A tyrosine flanked by small and nonpolar residues lies at the center of the binding site on the target, the Holliday junction branch migration complex subunit RuvA.

Target sequence: MPCEEPALCEGRRKVIAHLNGLVRRAGPDFVVVDVGGAGYMVSVATYTRQSLPPPGGEVELHIHTHVREDQLSLYGFGSVEELELFEQLIQVDGVGPKVGLNILSAASLEVLKRAIMSEDAAPIRRASGVGPRTAAKVIIELKPRLDAVAALEVVPRAAAVAGDGAVPRAVESALRNLGYSSQEARTGIESVDWKVSPSTQEALATALKALGRK

Starting design, a 64-residue minibinder: PEVDIELPGGSSFFIWAESLPRLYRHVEAQLRALEALGPGPSARVQRVFRRELRRLRRRMEAAQ

Computed backbone of the complex, before any changes:
């Protein structure tokens, strides 16, 4: 059942994961999103903020709700890809949400992804709170995941639309693009629990772990 | 009407709504979402939210 007010959804009570509404107010590093007559303040990276419309315009943000004993904060992202990179960044030792936003503010998403995949620390180090050691950790920990995502982006669109079997085929094609044999790709695919309906990215990550990729 | 709830860690949580009853419901929904995460992970935030709900209820009663 669709829910117009995400924070009021019935069933299993969950923190906010998504906001779709109107920009009510905006500052340099935040936006207030009006969803059906209720507004939430959300912290955003500079590049995301710059891409948002002025107050009154429509906005869709993917939300990381950060919960600790003494903190509840909403971080917003213009795309699933930006959110996923943020969530990977904050799992790196020395990178919390503030530092993660600083990294996403230091360069565009595309520049950051290319920097990580090419092992170029410079764009990452421009971020406040990021020294050489932290930038190196980010690269070491995120490069394998970003290489896997890039392999998925070359998967033919027809394979992705071929019905319920499209996700396993997309994963197989991505593994083949990464240099795995057909036998290795099949082995990786067999390791995935398809009963939980994983996303293509989740399934590929699982398959790579089964094939020994760290 | 709005609330800017100061949290023990130094950050704040902001909600605006068209009316006090709606504001109350949204703050309450956030508290229920925090409670559903299980024992302990946001206990101090939950106490602050309960205090804010009591303050909002009093404002609603006074506004009649």
């Amino acid at each position: 059942m669709p829910c117009e007010e995400p924070a009021l959804c019935e069933g299993r009570r969950k923190v906010i994961a998504h906001l779709n509404g109107l920009v009510r107010r905006a500052g340099p590093d935040f936006v207030v999103v009006d969803v059906g007559g209720a507004g939430y303040m959300v912290s955003v990276a500079t590049y995301t903020r710059q891409s948002l419309p002025p107050p009154g315009g429509e906005v869709e943000l993917h939300i990381h709700t950060h919960v600790r004993e003494d903190q509840l904060s909403l971080y917003g992202f213009g795309s699933v890809e930006e959110l996923e990179l943020f969530e990977q960044l904050i799992q790196v030792d020395g990178v919390g949400p503030k530092v993660g936003l600083n990294i996403l503010s230091a360069a565009s998403l595309e520049v950051l992804k290319r920097a990580i995949m090419s092992e170029d620390a410079a764009p990452i180090r421009r971020a406040s709170g990021v020294g050489p050691r932290t930038a190196a950790k980010v690269i070491i920990e995120l490069k394998p995941r970003l290489d896997a995502v890039a392999a998925l982006e070359v998967v033919p669109r027809a394979a992705a639309v071929a019905g319920d079997g499209a996700v396993p085929r997309a994963v197989e094609s991505a593994l083949r693009n990464l240099g795995y044999s057909s036998q290795e790709a099949r082995t990786g695919i067999e390791s995935v629990d398809w009963k939980v309906s994983p996303s293509t990215q989740e399934a590929l990550a699982t398959a790579l772990k089964a094939l020994g990729r760290k | 009407p709005e609330v800017d709830i100061e949290l023990p860690g130094g950050s704040s949580f902001f909600i605006w709504a068209e009316s006090l009853p709606r504001l109350y419901r949204h703050v309450e929904a956030q508290l229920r979402a925090l409670e559903a995460l299980g024992p302990g992970p946001s206990a101090r935030v939950q106490r602050v939210f309960r205090r804010e709900l009591r303050r909002l209820r009093r404002r609603m009663e006074a506004a009649q």

The binder's second strand runs beside the target strand carrying that tyrosine, Tyr40, and its first helix lies against the same residue. Its second helix and the loop between its strands meet the target around Glu69 and Asp70. All structures and binding effects here are computational estimates that await experimental testing. Each step alters the binder and is compared with the working design, the best variant up to that point.

## Step 1: I15Y

Binder Ile15, on the second strand, rests against target Tyr40. With I15Y, predicted binding is much weaker, and no reliable pose emerges. The larger, more polar ring probably fits poorly in a space suited to isoleucine. The change is dropped.

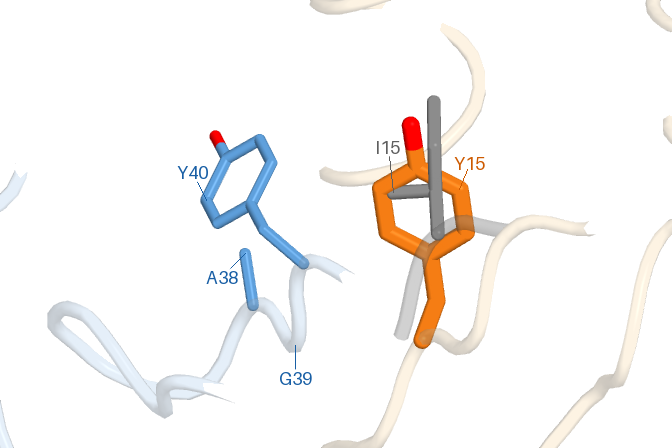
I15Y near target Ala38, Gly39 and Tyr40, with the old side chain gray, the new one orange and target residues blue. Here and below, any dashes link polar atoms that lie close in one sampled model; the text counts only contacts that most of the models share.

## Step 2: F49Y

F49Y adds a hydroxyl to a second-helix ring that contacts target Leu72. The variant comes out far behind in the prediction and is set aside. Its placement is uncertain, but burying a polar group beside leucine is a plausible cost.

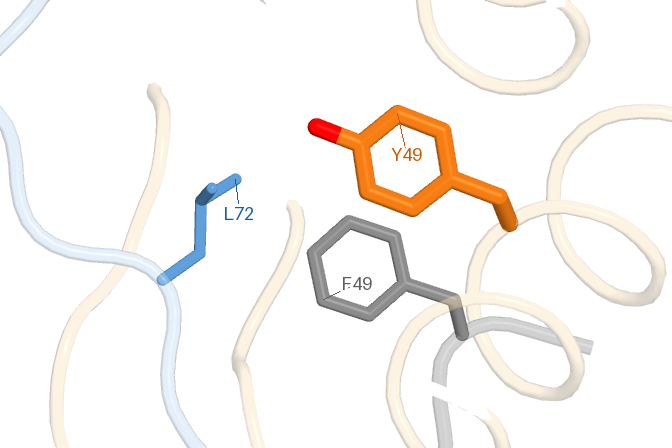
F49Y beside target Leu72.

## Step 3: P8K, F14D and R32W

P8K replaces a loop proline touching target Asp70, F14D a strand residue covering target Val32 and Met41, and R32W a first-helix residue against target Arg13. The combination is computed to be highly unfavorable and is discarded. No dependable complex is modelled. A charge on the nonpolar Val32 and Met41 patch may contribute, although no single change is isolated.

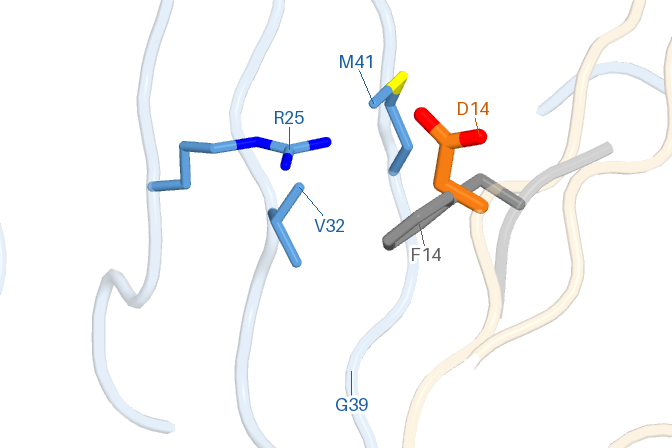
F14D laid onto the earlier pose, near target Arg25, Val32 and Met41.

## Step 4: P41E

Binder Pro41, in the loop between the helices, shares a backbone hydrogen bond with target Glu69. P41E gives a better predicted binder and becomes the working design. Glutamate keeps the same bond, so the contacts do not explain the gain.

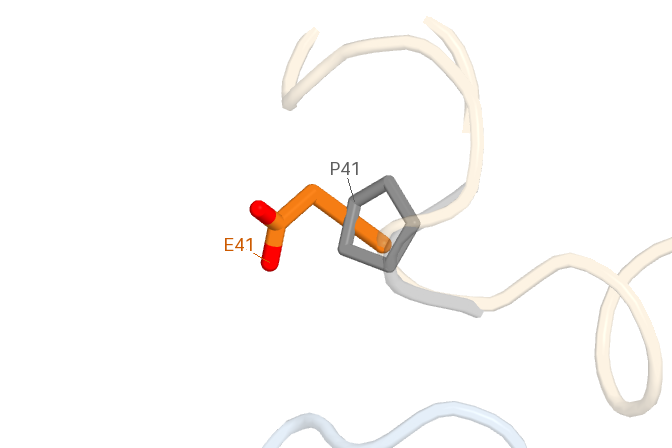
P41E, with no target residue close enough to be drawn.

## Step 5: S11V, F13L and L37M

On the second strand, S11V replaces a serine that only grazes target Gln71 to Ser73, and F13L a ring against target Tyr40, Leu72 and Leu74. L37M alters a first-helix contact with target Val15 and Val67. Predicted binding is far weaker, and the set is rejected. Without a trustworthy pose, the loss cannot be traced to any one change.

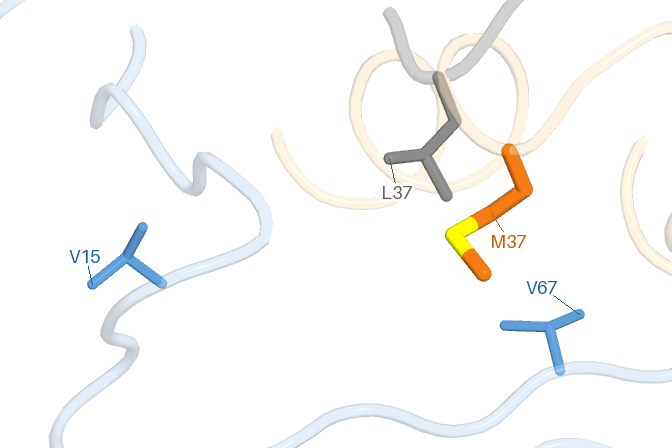
L37M beside target Val15 and Val67.

## Step 6: I15K, A17I and S42N

I15K and A17I replace strand residues touching target Tyr40 and Ala38, respectively, while S42N alters a loop serine loosely adjoining target Val67 to Glu69. The result is a much poorer predicted binder and is not kept. Binder Lys15 now meets target Val32 and Met41 and bonds through its backbone to target Gly39. The new isoleucine stays on target Ala38, and the asparagine reaches target Val67. Binder Phe14 moves onto target Tyr40, suggesting that the strand has slipped out of register, perhaps to avoid burying lysine.

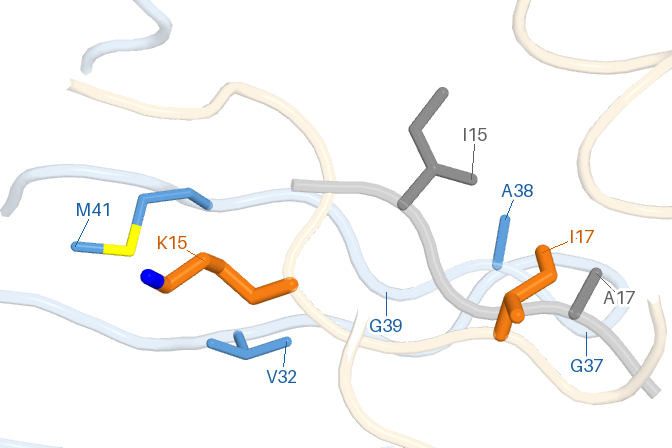
I15K and A17I near target Val32, Ala38 and Met41, with the old binder laid onto the new pose.

## Step 7: L7F

Binder Leu7, on the first strand, contacts target Gln71 and Leu72. L7F comes out ahead in the prediction and is carried forward. The ring sits against target Leu72, while binder Ser11 and Phe14 gain hydrogen bonds to the backbones of target Leu72 and Met41, respectively. The larger side chain may seat the binder's strands better.

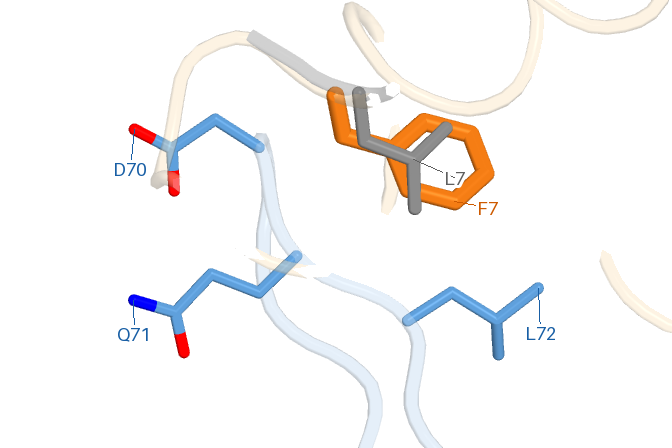
L7F beside target Asp70, Gln71 and Leu72.

## Step 8: S11E

S11E replaces the serine that now touches target Gln71 and bonds to the target's Leu72 backbone. Predicted binding is about the same, so serine stays. Glutamate keeps the Gln71 contact without the hydrogen bond, which suggests that this bond is dispensable.

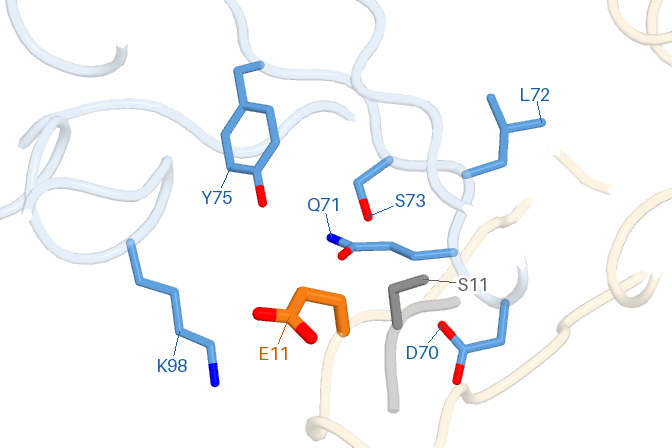
S11E near target Gln71, Leu72, Ser73 and Lys98.

## Step 9: E18H, R22H and A33N

E18H alters a loop residue whose backbone bonds to target Gly37. In the first helix, R22H replaces an arginine linked to target Glu5 and the Gly36 backbone, and A33N an alanine against target Lys14 and Val15. Together they are computed to be unfavorable and are dropped. In the binder, His18 preserves its contacts, but His22 loses the salt bridge and hydrogen bond, and Asn33 finds no stable partner. Either loss could contribute.

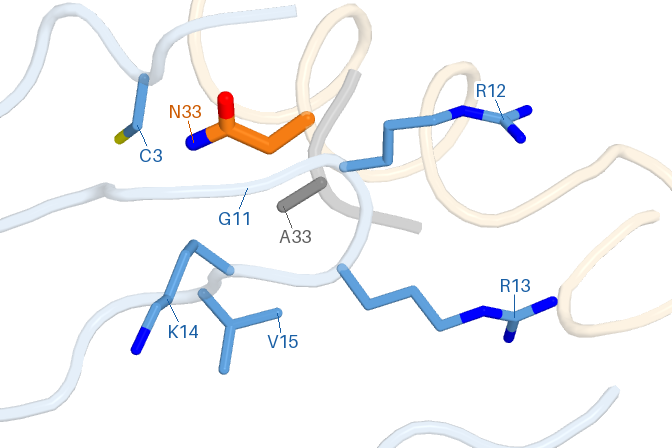
A33N near target Arg13, Lys14 and Val15.

## Step 10: F14Y

Binder Phe14 covers target Val32 and Met41 and pairs with the latter's backbone. F14Y is neutral in the prediction, leaving the working design as it is. Tyrosine retains these contacts, so this position appears to have room for a hydroxyl.

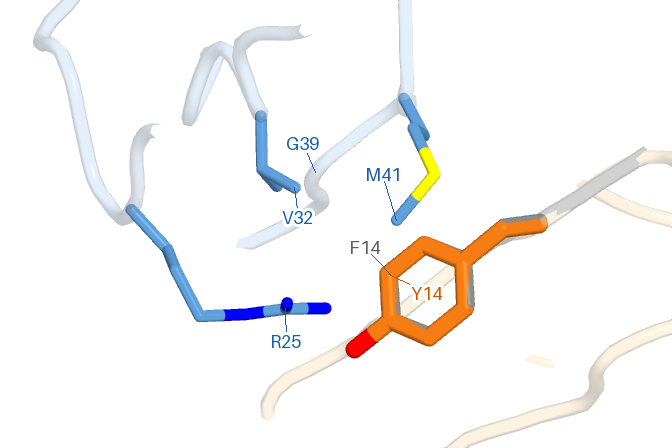
F14Y near target Arg25, Val32 and Met41.

## Step 11: E18D

E18D shortens the loop residue that lies against target Gly37. The variant comes out level in the prediction and is not adopted. Aspartate keeps both the contact and the backbone hydrogen bond, which probably depend little on side-chain length.

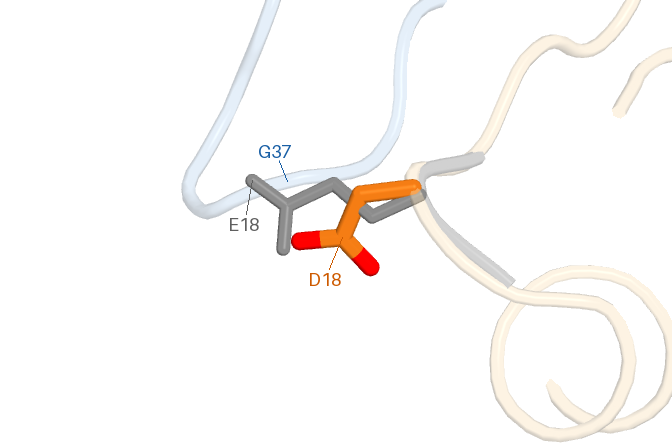
E18D beside target Gly37.

## Step 12: W16E

Binder Trp16, on the second strand, lies across target Arg24, Gly37 and Ala38 and pairs with the target's Gly39 backbone. With W16E, predicted binding is weaker, so tryptophan remains. Glutamate keeps that pairing and forms salt bridges with target Arg24 and Arg25, but binder Phe14 loses target Val32 and binder Glu18 loses target Gly37. Surface charge pairs apparently cannot replace the broad ring.

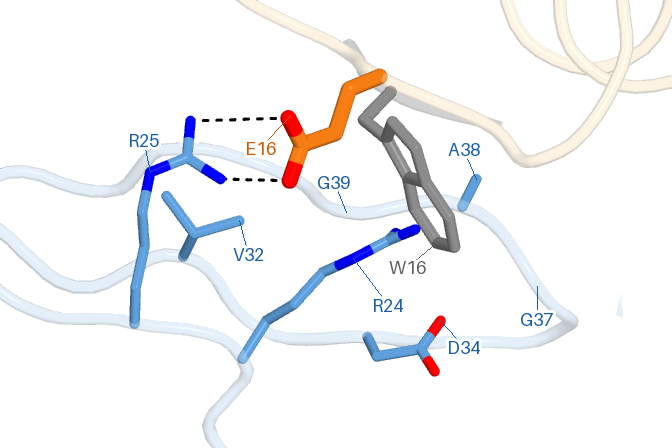
W16E near target Arg24, Arg25, Gly37 and Gly39.

## Step 13: G9N

G9N adds a side chain to a loop glycine that shares a backbone hydrogen bond with target Asp70. Computed binding is essentially unchanged, and glycine is retained. Asparagine touches Asp70 and bonds to its backbone, while binder Pro8 and Ser11 lose contacts, possibly an even trade.

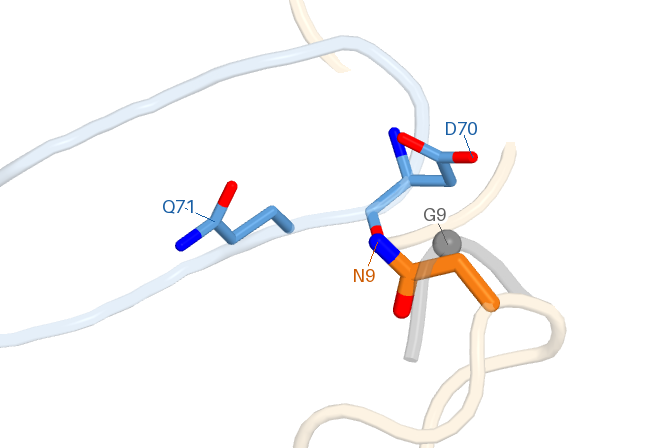
G9N beside target Asp70 and Gln71.

## Step 14: R44Y

Binder Arg44, in the second helix, touches target Glu69 and Asp70, forming a salt bridge and a backbone hydrogen bond with the former. R44Y gives a comparable predicted binder and is not carried forward. Tyrosine preserves the packing and adds to the backbone bonding, so the positive charge seems optional.

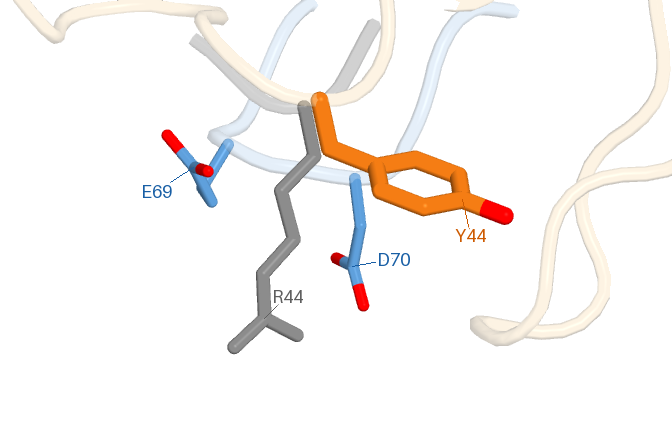
R44Y beside target Glu69 and Asp70.

## Step 15: F13L, F14Y and H26E

F13L replaces the ring against target Tyr40, Leu72 and Leu74, and F14Y the ring over target Val32 and Met41. H26E replaces a first-helix histidine that hydrogen-bonds to target Glu5 and Tyr40 and touches target Leu8 and Ala38. Predicted binding is stronger, and all three enter the working design.

Binder Leu13 touches only target Leu74, and binder Tyr14 keeps the earlier contacts. Binder Glu26 holds target Ala38 and Tyr40 while releasing Glu5 and Leu8. A carboxylate may be a good acceptor for the Tyr40 hydroxyl, but the credit cannot be assigned: F14Y alone is neutral, and neither other change is tested singly.

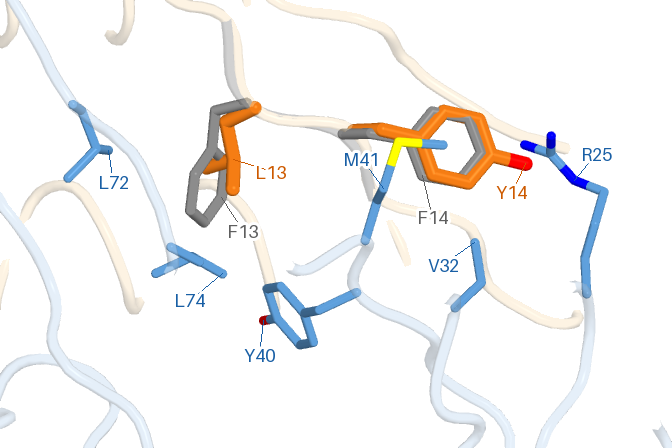
F14Y and F13L near target Val32, Tyr40, Met41 and Leu74.

## Step 16: R44K

R44K replaces the arginine against target Glu69 and Asp70, whose salt bridge now goes to Asp70. The prediction shows no real difference, and arginine stays. Lysine keeps the packing and backbone bond without the bridge, again suggesting that charge pairing matters little here.

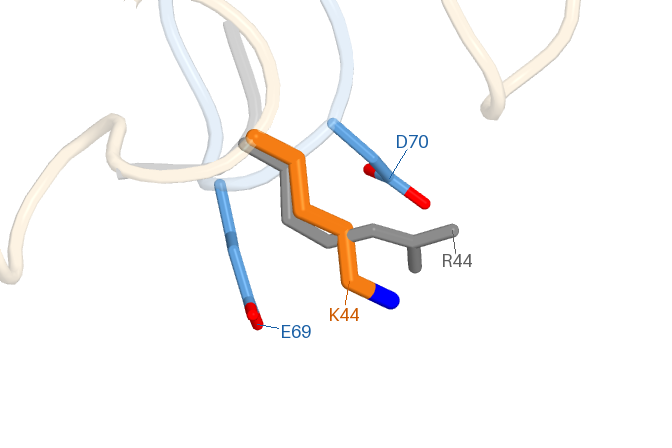
R44K beside target Glu69 and Asp70.

## Step 17: A33L

Binder Ala33 nestles against the target loop at Arg13, Lys14 and Val15. A33L comes out behind in the prediction and is rejected. Although larger, leucine only brushes Lys14 and Val15, and binder Glu26 loses its packing against target Tyr40. Extra bulk probably keeps the helix from settling closely, which would also fit the contacts lost with A33N.

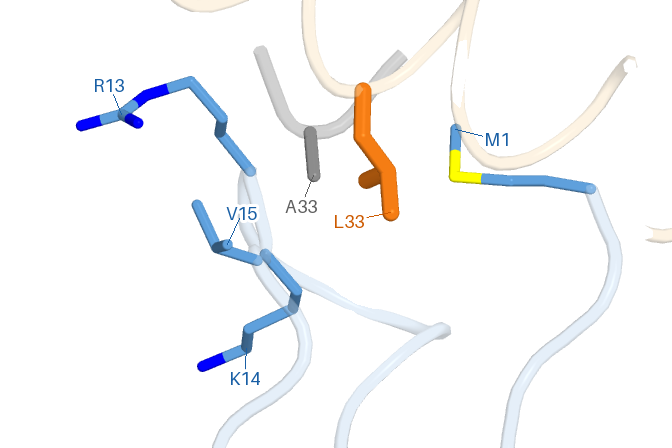
A33L near target Arg13, Lys14 and Val15.

## Step 18: S11W

S11W replaces the serine bonded to the backbone of target Leu72. The change is computed to be unfavorable and is dropped. Tryptophan leans on target Gln71 without that bond, and binder Gly9 loses its bond to target Asp70. The neutral S11E loses both bonds too, so the bulky ring is the likelier cause.

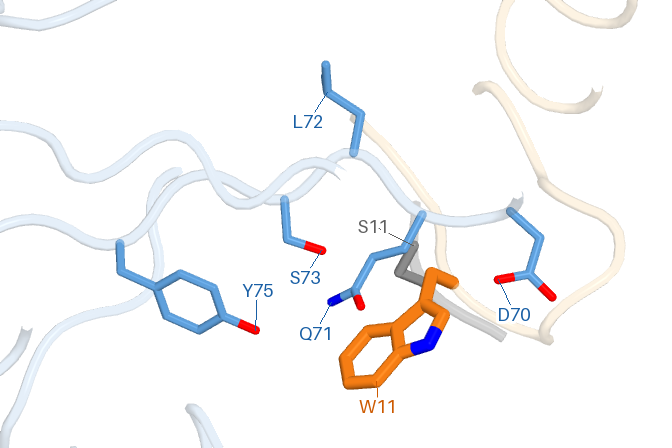
S11W near target Asp70, Gln71, Leu72 and Tyr75.

## The overall best design

The best design comes from step 15 and carries L7F, F13L, F14Y, H26E and P41E. It is a far better predicted binder than the starting design, with a confidently modelled interface.

Final sequence: PEVDIEFPGGSSLYIWAESLPRLYREVEAQLRALEALGPGESARVQRVFRRELRRLRRRMEAAQ

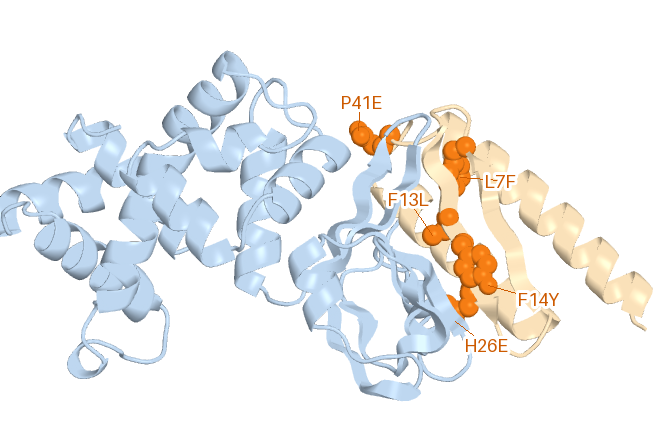
The final complex, with the target pale blue, the binder pale orange and side chains that differ from the start as orange spheres.

## What the predictions favor

The predictions favor a binder strand paired with the target's backbone, with binder positions 14, 16 and 18 bonding to target Met41, Gly39 and Gly37. Along it, they prefer phenylalanine or tyrosine at 14 over target Val32 and Met41, isoleucine at 15 against target Tyr40, and tryptophan at 16 against target Arg24. Phenylalanines at binder positions 7 and 49 suit target Leu72, and a small alanine at 33 suits the target's Arg13 to Val15 loop. Binder Leu13 and Glu26 are supported only in combination, and binder Glu41 is favored for reasons the contacts leave open.

Binder positions 9, 18 and 44, which bond to the target's backbone, tolerate the single changes tested. The predictions argue against tyrosine at binder positions 15 or 49, added bulk at 33, a large ring at 11, and trading the aromatic surface at 16 for salt bridges.